The target was a DUF3303 domain-containing protein from Actinomycetota. Its site lay across a sheet of beta strands, where leucine, valine, isoleucine and alanine side chains formed a nonpolar patch bordered by glutamates and arginines, and it extended onto a nearby helix and loops.

Target sequence: MSTSFVHHCPWTARGAGIRLPKVLMPLFVAQHRHPPESCSAFLSESELLSRVSATAAARHGIGIEAEALIEVEHRLLLVVEAAEQETVEGFLGFLRQSGELEVLPASTVEEAVERLHVLDESKERGDE

The starting design was a 94-residue minibinder that met the target mostly through its own strands.

Starting sequence: RRPIKSIVELERIRYGGRRYLLVNLLREYRDGRVSVEIFVFDERSRLAAGVYVDNRGRVVAENVSGRLSRRFLERILRKARRLLRAFERYLRSQ

Backbone model:
């Protein structure tokens, strides 16, 4: 792991040195949707939430930033931090047994600024 | 139905002295529907609100926690409409 090496570097002094590796872990958004007929047959809501808990995720090297169960639509939404998309896919892959799973890399604010600038800000006023 | 294109971005904002995490989901579907969903998470990472708009006139806004002001929800809804228009423009440029 990079922890001991980073702790000695002035680059890391602000954060007690762990760390700020020059690369932050990426963020992903995962969504699971299942058909209503699958809802109660395989996993209850409590069982589902237990299997995707912060504790369970941490064992896979995944940090959960946010989560929501959207009951009316039979959807689970997770915002997670992980080393790579395959890690997230591995942790959540069991959800494909009862429905669909979509895992998307999320833009950071910096990456999104360029994309949103093209999509949103400068055009909105001109078009209205 | 499954989207044929999905873009997600995370946005952190402040409102009324509190911080929120927005999950902005932009989607295009095979039948031509284009939609934006924004999920608003509070400082404790609980879902506080959700909004949905699409290019077929559907609009949903829900104060999930019940604690957000109408004005904040209207601001989030306006953001969703702006993102929808911008995304449609982006898709046409492809």
């Amino acid at each position: 792991m990079s922890t001991s090496f980073v702790h000695h570097c002035p680059w890391t002094a602000r954060g007690a040195g762990i760390r700020l590796p020059k690369v932050l872990m990426p963020l992903f958004v995962a969504q699971h949707r299942h058909p209503p007929e699958s809802c109660s047959a395989f996993l209850s809501e409590s069982e589902l939430l237990s299997r995707v808990s912060a504790t369970a995720a941490a064992r896979h090297g995944i940090g959960i930033e946010a989560e929501a169960l959207i009951e009316v639509e039979h959807r689970l939404l997770l915002v997670v931090e992980a080393a790579e998309q395959e890690t997230v896919e591995g942790f959540l892959g069991f959800l494909r047994q009862s429905g669909e799973l979509e895992v998307l890399p999320a833009s950071t604010v910096e990456e999104a600024v360029e994309r949103l600038h093209v999509l949103d800000e400068s055009k909105e006023r001109g078009d209205e | 139905r499954r989207p044929i294109k999905s873009i997600v971005e995370l946005e952190r904002i402040r409102y009324g002295g509190r911080r929120y995490l927005l999950v902005n989901l932009l989607r295009e579907y095979r039948d031509g529907r284009v939609s934006v969903e924004i999920f608003v998470f509070d400082e404790r990472s609980r879902l506080a609100a959700g909004v949905y708009v699409d290019n077929r006139g559907r609009v949903v806004a829900e104060n999930v926690s019940g604690r957000l002001s109408r004005r904040f929800l209207e601001r989030i809804l306006r953001k969703a409409r702006r993102l929808l228009r911008a995304f449609e423009r982006y898709l046409r440029s492809q």

Nothing here was measured in an assay: every structure and every effect on binding came from a model's prediction. Each variant made one or more swaps in the binder and was compared with the best design so far, from which it was built.

## Variant 1: p.Glu37Asp

Glu37, on the binder's third strand, formed a salt bridge with target Arg75 while sitting near the like charge of target Glu73. Shortening it to aspartate lowered predicted affinity. Asp37 found no steady partner, and the binder shifted. Since the charge was unchanged, the likely problem was reach.

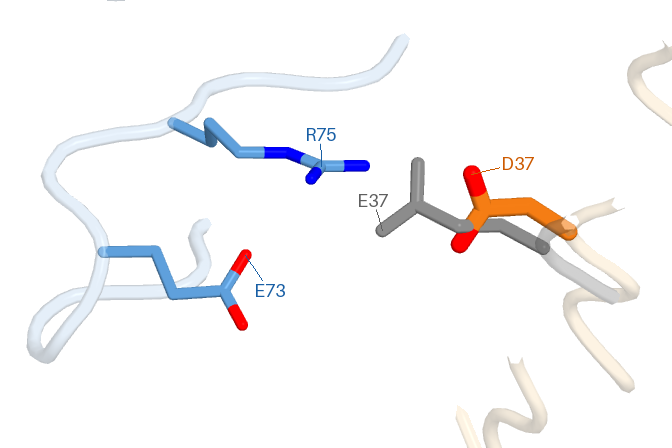
The p.Glu37Asp swap, with the old side chain in gray, the new one in orange, and target Glu73 and Arg75 in blue. Dashes in these pictures mark polar contacts in a single prediction; some don't hold up in repeat predictions, and the text doesn't count them.

## Variant 2: p.Ser6Lys and p.Val23Leu

Ser6, on the binder's first strand, hydrogen-bonded to target Glu102 and touched Leu104, while Val23 on its second strand rested against target Val29. With both enlarged, predicted affinity was far lower. Lys6 made a salt bridge to target Glu102, and Leu23 added target Leu77, but the binder moved. The extra bulk may have spoiled a close fit, though neither swap could be blamed individually.

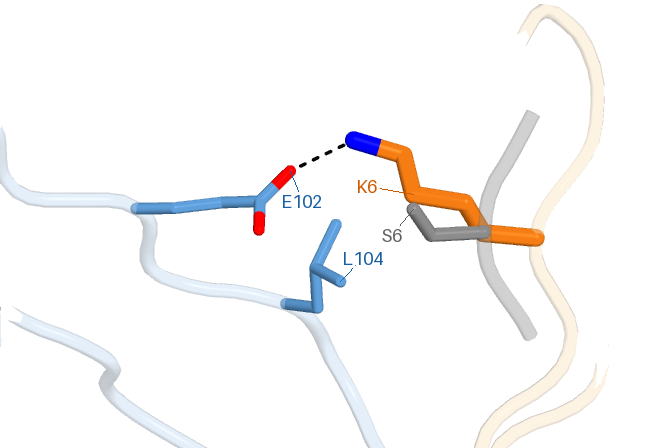
The p.Ser6Lys swap beside target Glu102 and Leu104.

## Variant 3: p.Leu25Met

Leu25, on the binder's second strand, only grazed target Val29 and Gln31. Methionine left predicted affinity about the same. It brushed those residues and target Leu77, suggesting a loose spot with room for either nonpolar side chain. The swap was not kept.

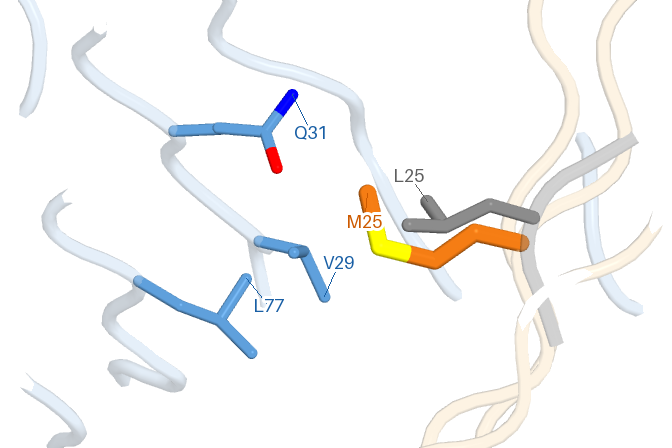
The p.Leu25Met swap with target Val29, Gln31 and Leu77.

## Variant 4: p.Arg2Leu

In a loop at the start of the binder, Arg2 lay against target Glu100 and paired with its charge. Predicted affinity hardly moved with leucine there. Leu2 kept the contact without the salt bridge, so that charge pair probably contributed little.

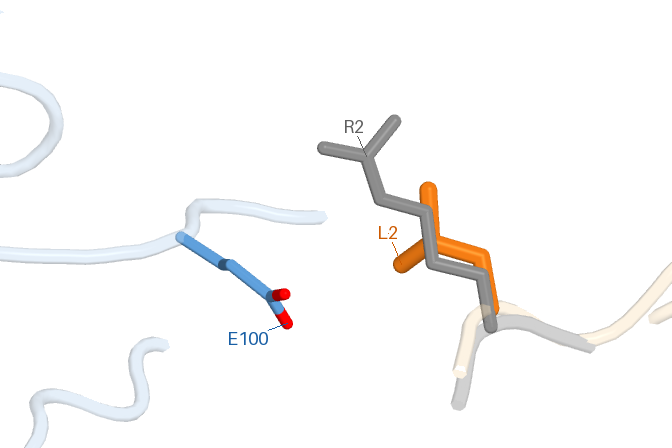
The p.Arg2Leu swap near target Glu100, with the old binder overlaid on the new pose.

## Variant 5: p.Val8Glu

Val8, on the binder's first strand, nestled among target Val29, Leu104 and Ala106, and its backbone hydrogen-bonded to that of target Ser107. Glutamate brought a large drop in predicted affinity. Glu8 kept those contacts, but the binder shifted, losing the Ser6 hydrogen bond and the Val23 contact. Pushing a charge into nonpolar surroundings, away from water, was the likely cost.

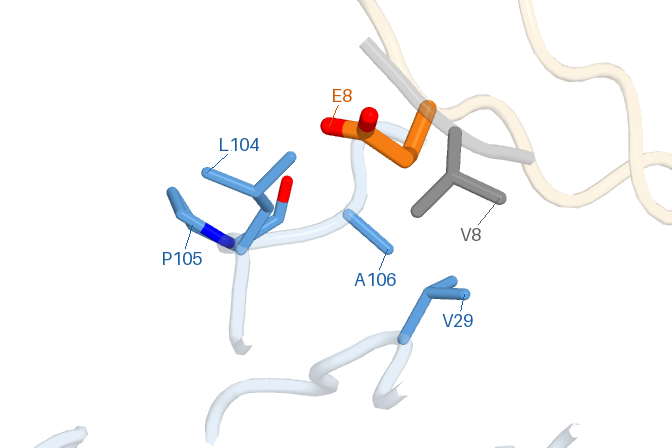
The p.Val8Glu swap among target Val29, Leu104, Pro105 and Ala106.

## Variant 6: p.Phe39Leu

The ring of Phe39, on the binder's third strand, leaned on target Ile70 and Leu77. The leucine variant had much the same predicted affinity. Leu39 held on to target Leu77 but no longer reached Ile70, so a smaller nonpolar group apparently sufficed. Phenylalanine stayed in the design.

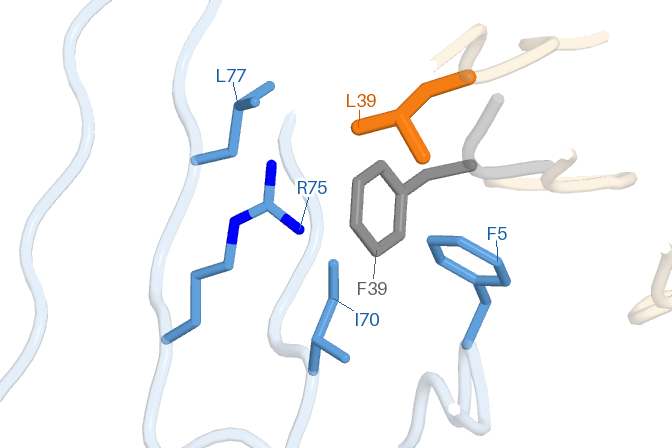
The p.Phe39Leu swap with target Phe5, Ile70, Arg75 and Leu77.

## Variant 7: p.Leu21Gln

Leu21, on the binder's second strand, made only glancing contact with target Glu65 and Ala66. Predicted affinity fell sharply with glutamine. Gln21 had no steady target contact, and the binder moved. Such light contacts hardly explained the size of the loss, though leucine may have supported the binder's own nonpolar face.

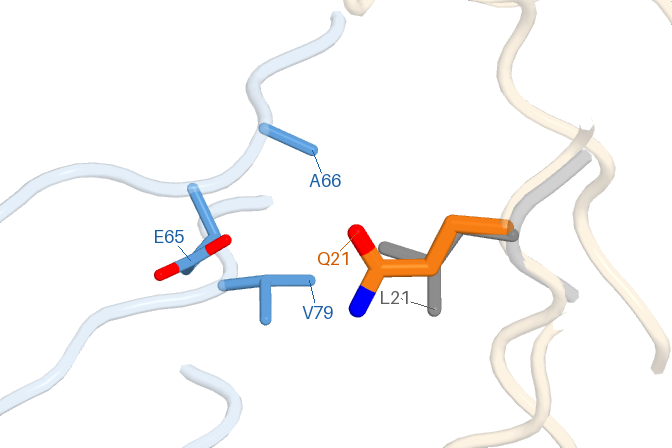
The p.Leu21Gln swap near target Glu65, Ala66 and Val79.

## Variant 8: p.Gly50Ile and p.Tyr52Arg

Neither Gly50 nor Tyr52, both on the binder's fourth strand, had a steady contact with the target. Together the swaps raised predicted affinity, and this variant replaced the starting design as the best so far.

Ile50 lightly touched target Ile70, while Arg52 formed a salt bridge with target Glu73, close to the like charge of target Arg75. Either contact might have helped, and isoleucine also suits a strand better than flexible glycine does. This variant alone could not separate the effects.

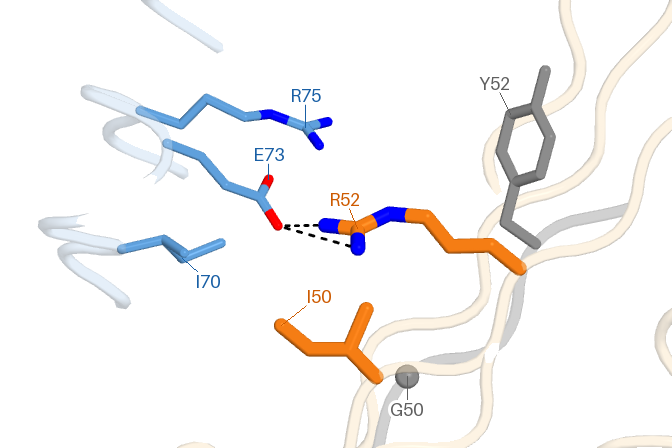
The p.Gly50Ile and p.Tyr52Arg swaps with target Ile70, Glu73 and Arg75.

## Variant 9: p.Leu21Phe

Binder Leu21, still skimming target Glu65 and Ala66, next became phenylalanine. Predicted affinity was lower. The ring reached target Val79, but the binder shifted and its Arg12 lost a salt bridge to target Glu65. Taken with the glutamine result, this suggested a position suited to a nonpolar side chain of moderate size.

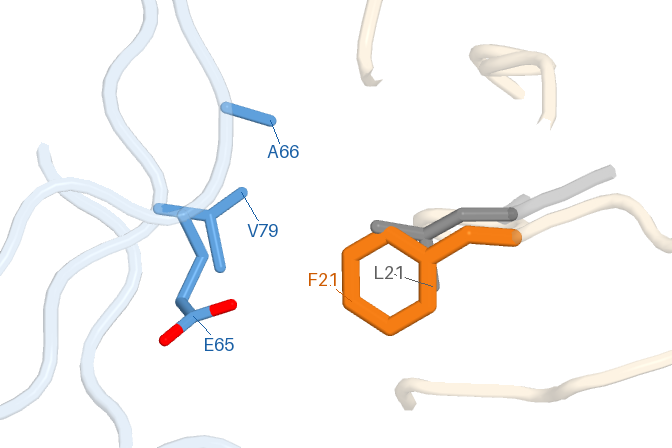
The p.Leu21Phe swap near target Glu65, Ala66 and Val79.

## Variant 10: p.Arg2Tyr

In the best design so far, binder Arg2 touched target Glu100 without forming a salt bridge. Tyrosine made no real difference to predicted affinity. It lay against the same glutamate, another sign that this loop position tolerated varied chemistry.

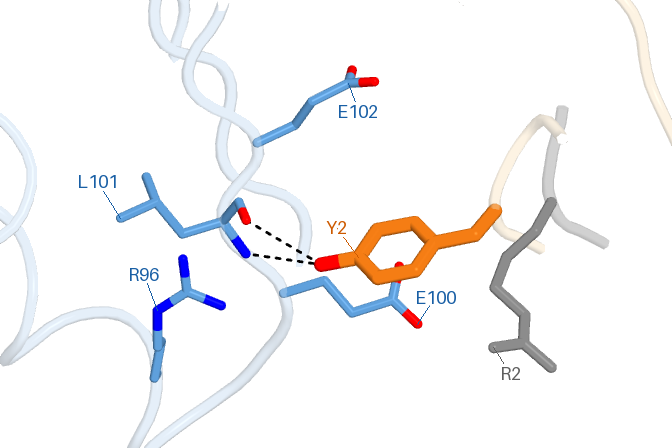
The p.Arg2Tyr swap with target Arg96, Glu100, Leu101 and Glu102.

## Variant 11: p.Leu10Lys

Leu10, on the binder's first strand, sat in a cluster of target Leu27, Val29, Val79 and Ala106. Lysine sent predicted affinity far lower. Lys10 left the cluster for a salt bridge with target Glu65, and binder Val8, Val23 and Ser45 lost contacts as the pose changed. The new charge pair apparently could not repay the lost hydrophobic packing.

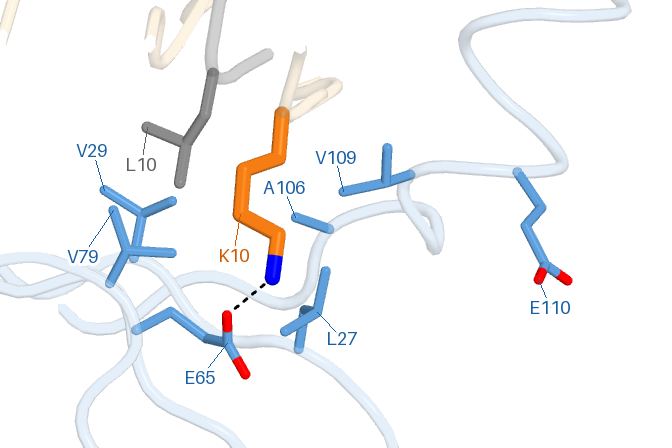
The p.Leu10Lys swap with target residues including Leu27, Val29, Glu65, Val79 and Ala106.

## Variant 12: p.Glu37Asp

This swap returned in a binder now carrying Ile50 and Arg52, where Glu37 still paired with target Arg75. Once again, predicted affinity went down. Asp37 made no lasting target contact, this time without a shift in pose, which strengthened the inference that glutamate's length mattered.

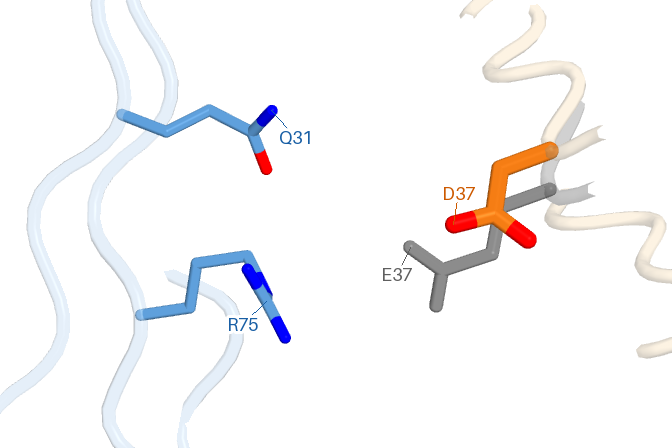
The p.Glu37Asp swap near target Gln31 and Arg75.

## Variant 13: p.Arg52Tyr

Binder Arg52, which bridged to target Glu73, reverted to tyrosine. Predicted affinity was essentially unchanged. Tyr52 had no steady target contact, so the bridge seemed dispensable. Because this variant differed from the start only by Ile50, it pointed to p.Gly50Ile as the main source of the earlier gain. Arg52 nevertheless stayed in the best design so far.

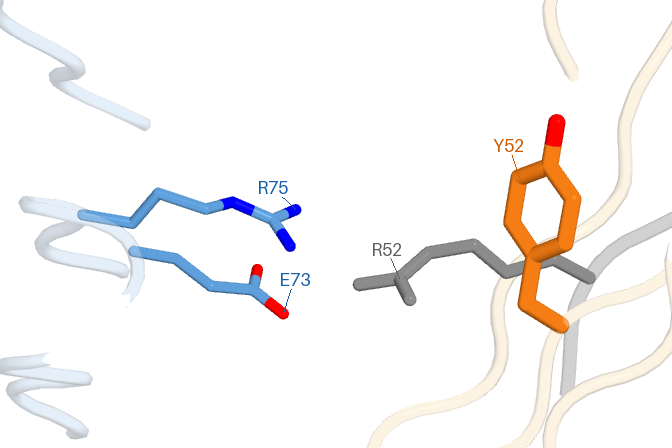
The p.Arg52Tyr swap beside target Glu73 and Arg75.

## Variant 14: p.Phe41Leu and p.Arg52Val

Phe41, on the binder's third strand, covered target Ala66, Glu67, Ala68 and Leu77, while binder Arg52 paired with target Glu73. The double swap had far lower predicted affinity. Leu41 only grazed the patch, Val52 made no steady contact, and binder Leu47 slipped off target Ala68. Losing the broad ring was the likelier cause, given that arginine had seemed dispensable, but neither swap was tested alone.

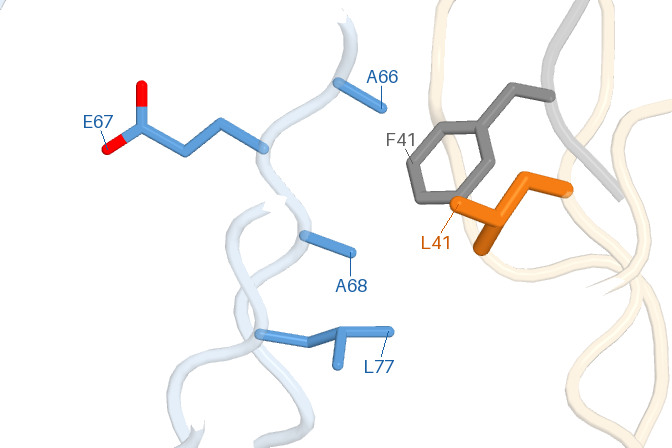
The p.Phe41Leu swap with target Ala66, Glu67, Ala68 and Leu77.

## Variant 15: p.Leu47Phe

From a binder loop, Leu47 rested on target Ala68. Predicted affinity was higher with phenylalanine, and the swap was carried forward. Phe47 spanned target Ala68 and Ile70, and binder Phe39 now reached that alanine too. The larger ring probably covered this nonpolar stretch more fully.

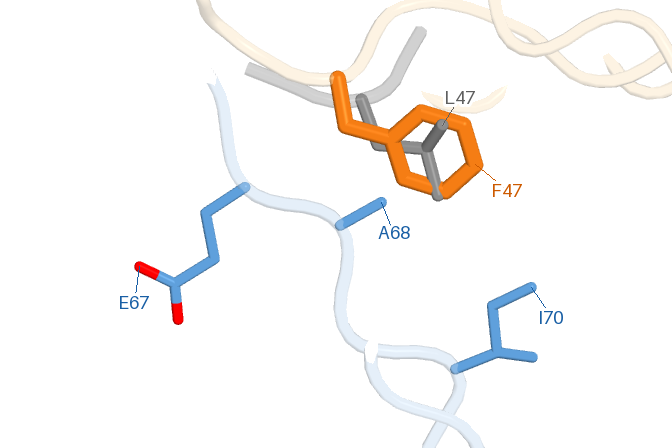
The p.Leu47Phe swap beside target Glu67, Ala68 and Ile70.

## Variant 16: p.Glu37Met and p.Arg52Ala

Binder Glu37 and Arg52 formed neighboring salt bridges with target Arg75 and Glu73, respectively. Replacing both cut predicted affinity steeply. Met37 lay against target Arg75 without balancing its charge, and Ala52 had no steady partner. Earlier variants made the missing glutamate the stronger suspect, although alanine may have contributed.

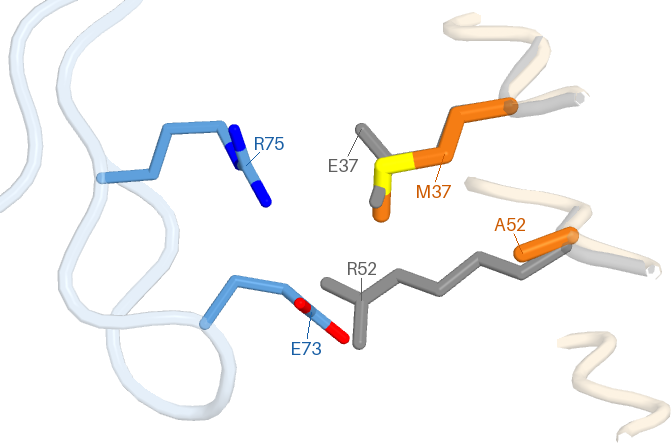
The p.Glu37Met and p.Arg52Ala swaps near target Glu73 and Arg75, with the old binder overlaid on the new pose.

## Variant 17: p.Glu9Phe

Glu9, on the binder's first strand, touched Ala112 in a target helix. Phenylalanine gave higher predicted affinity, making this the best design so far. Phe9 contacted target Ser107 as well as Ala112, and binder Arg82 gained a salt bridge to target Glu121. A ring plausibly suited the alanine better than a charge did. However, binder Leu10 lost its contacts with target Leu27, Val79 and Ala106, so the contacts explained the gain only in part.

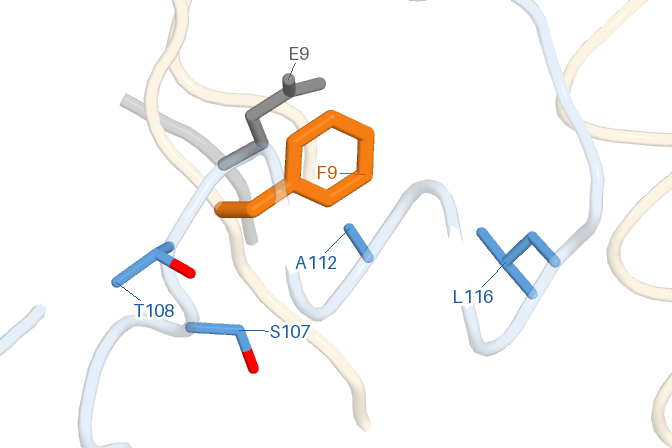
The p.Glu9Phe swap with target Ser107, Thr108, Ala112 and Leu116.

## Variant 18: p.Phe39Gln and p.Ala86Ser

Binder Phe39 now lay across target Ala68, Ile70 and Leu77, while Ala86 in the binder's helix brushed target Leu116 and Val118. With both made polar, predicted affinity was much lower. Gln39 retained only target Leu77, whereas Ser86 kept alanine's light contacts. Since leucine had been tolerated at position 39, polarity there was a plausible cause, but the paired swaps left this unsettled.

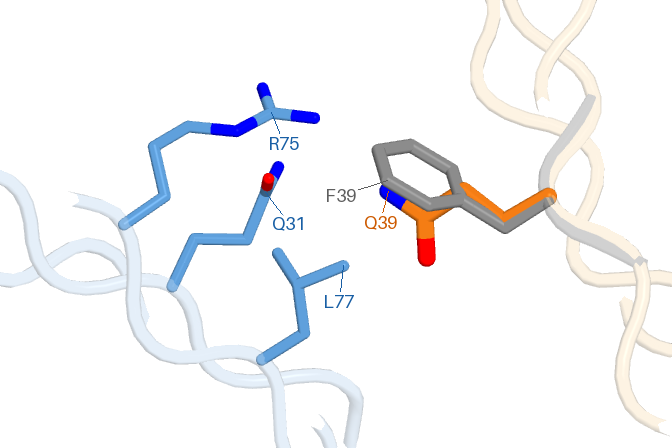
The p.Phe39Gln swap near target Gln31, Arg75 and Leu77, with the old binder overlaid on the new pose.

## What the target wants from a binder

The best design overall was variant 17, carrying p.Glu9Phe, p.Leu47Phe, p.Gly50Ile and p.Tyr52Arg. Its predicted affinity was far higher than the starting design's, and its interface was modelled with confidence.

Final sequence: RRPIKSIVFLERIRYGGRRYLLVNLLREYRDGRVSVEIFVFDERSRFAAIVRVDNRGRVVAENVSGRLSRRFLERILRKARRLLRAFERYLRSQ

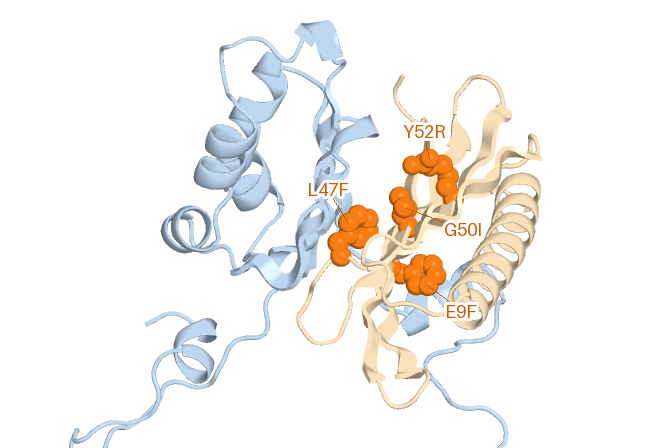
The final complex, with the target in pale blue, the binder in pale orange and the changed side chains as orange spheres.

The predictions favored a nonpolar binder face over the target's sheet. Around target Ala68, Ile70 and Leu77, that meant phenylalanine at binder position 47 and probably 41, isoleucine at 50, and phenylalanine or leucine at 39. On the binder's first strand, they favored Val8 against target Val29, Leu104 and Ala106, and Phe9 toward target Ala112. Leucine was preferred at binder positions 10 and 21, although neither was a main contact in the final model.

Among the charge pairs, binder Glu37 with target Arg75 had the best support, while those from binder positions 2 and 52 appeared optional. The predictions argued against charges at binder positions 8 and 10, a polar or bulkier residue at 21, a shorter acid at 37, enlarging 6 and 23 together, and probably a polar residue at 39. On this surface, they favored preserving close nonpolar packing over trading it for a new salt bridge.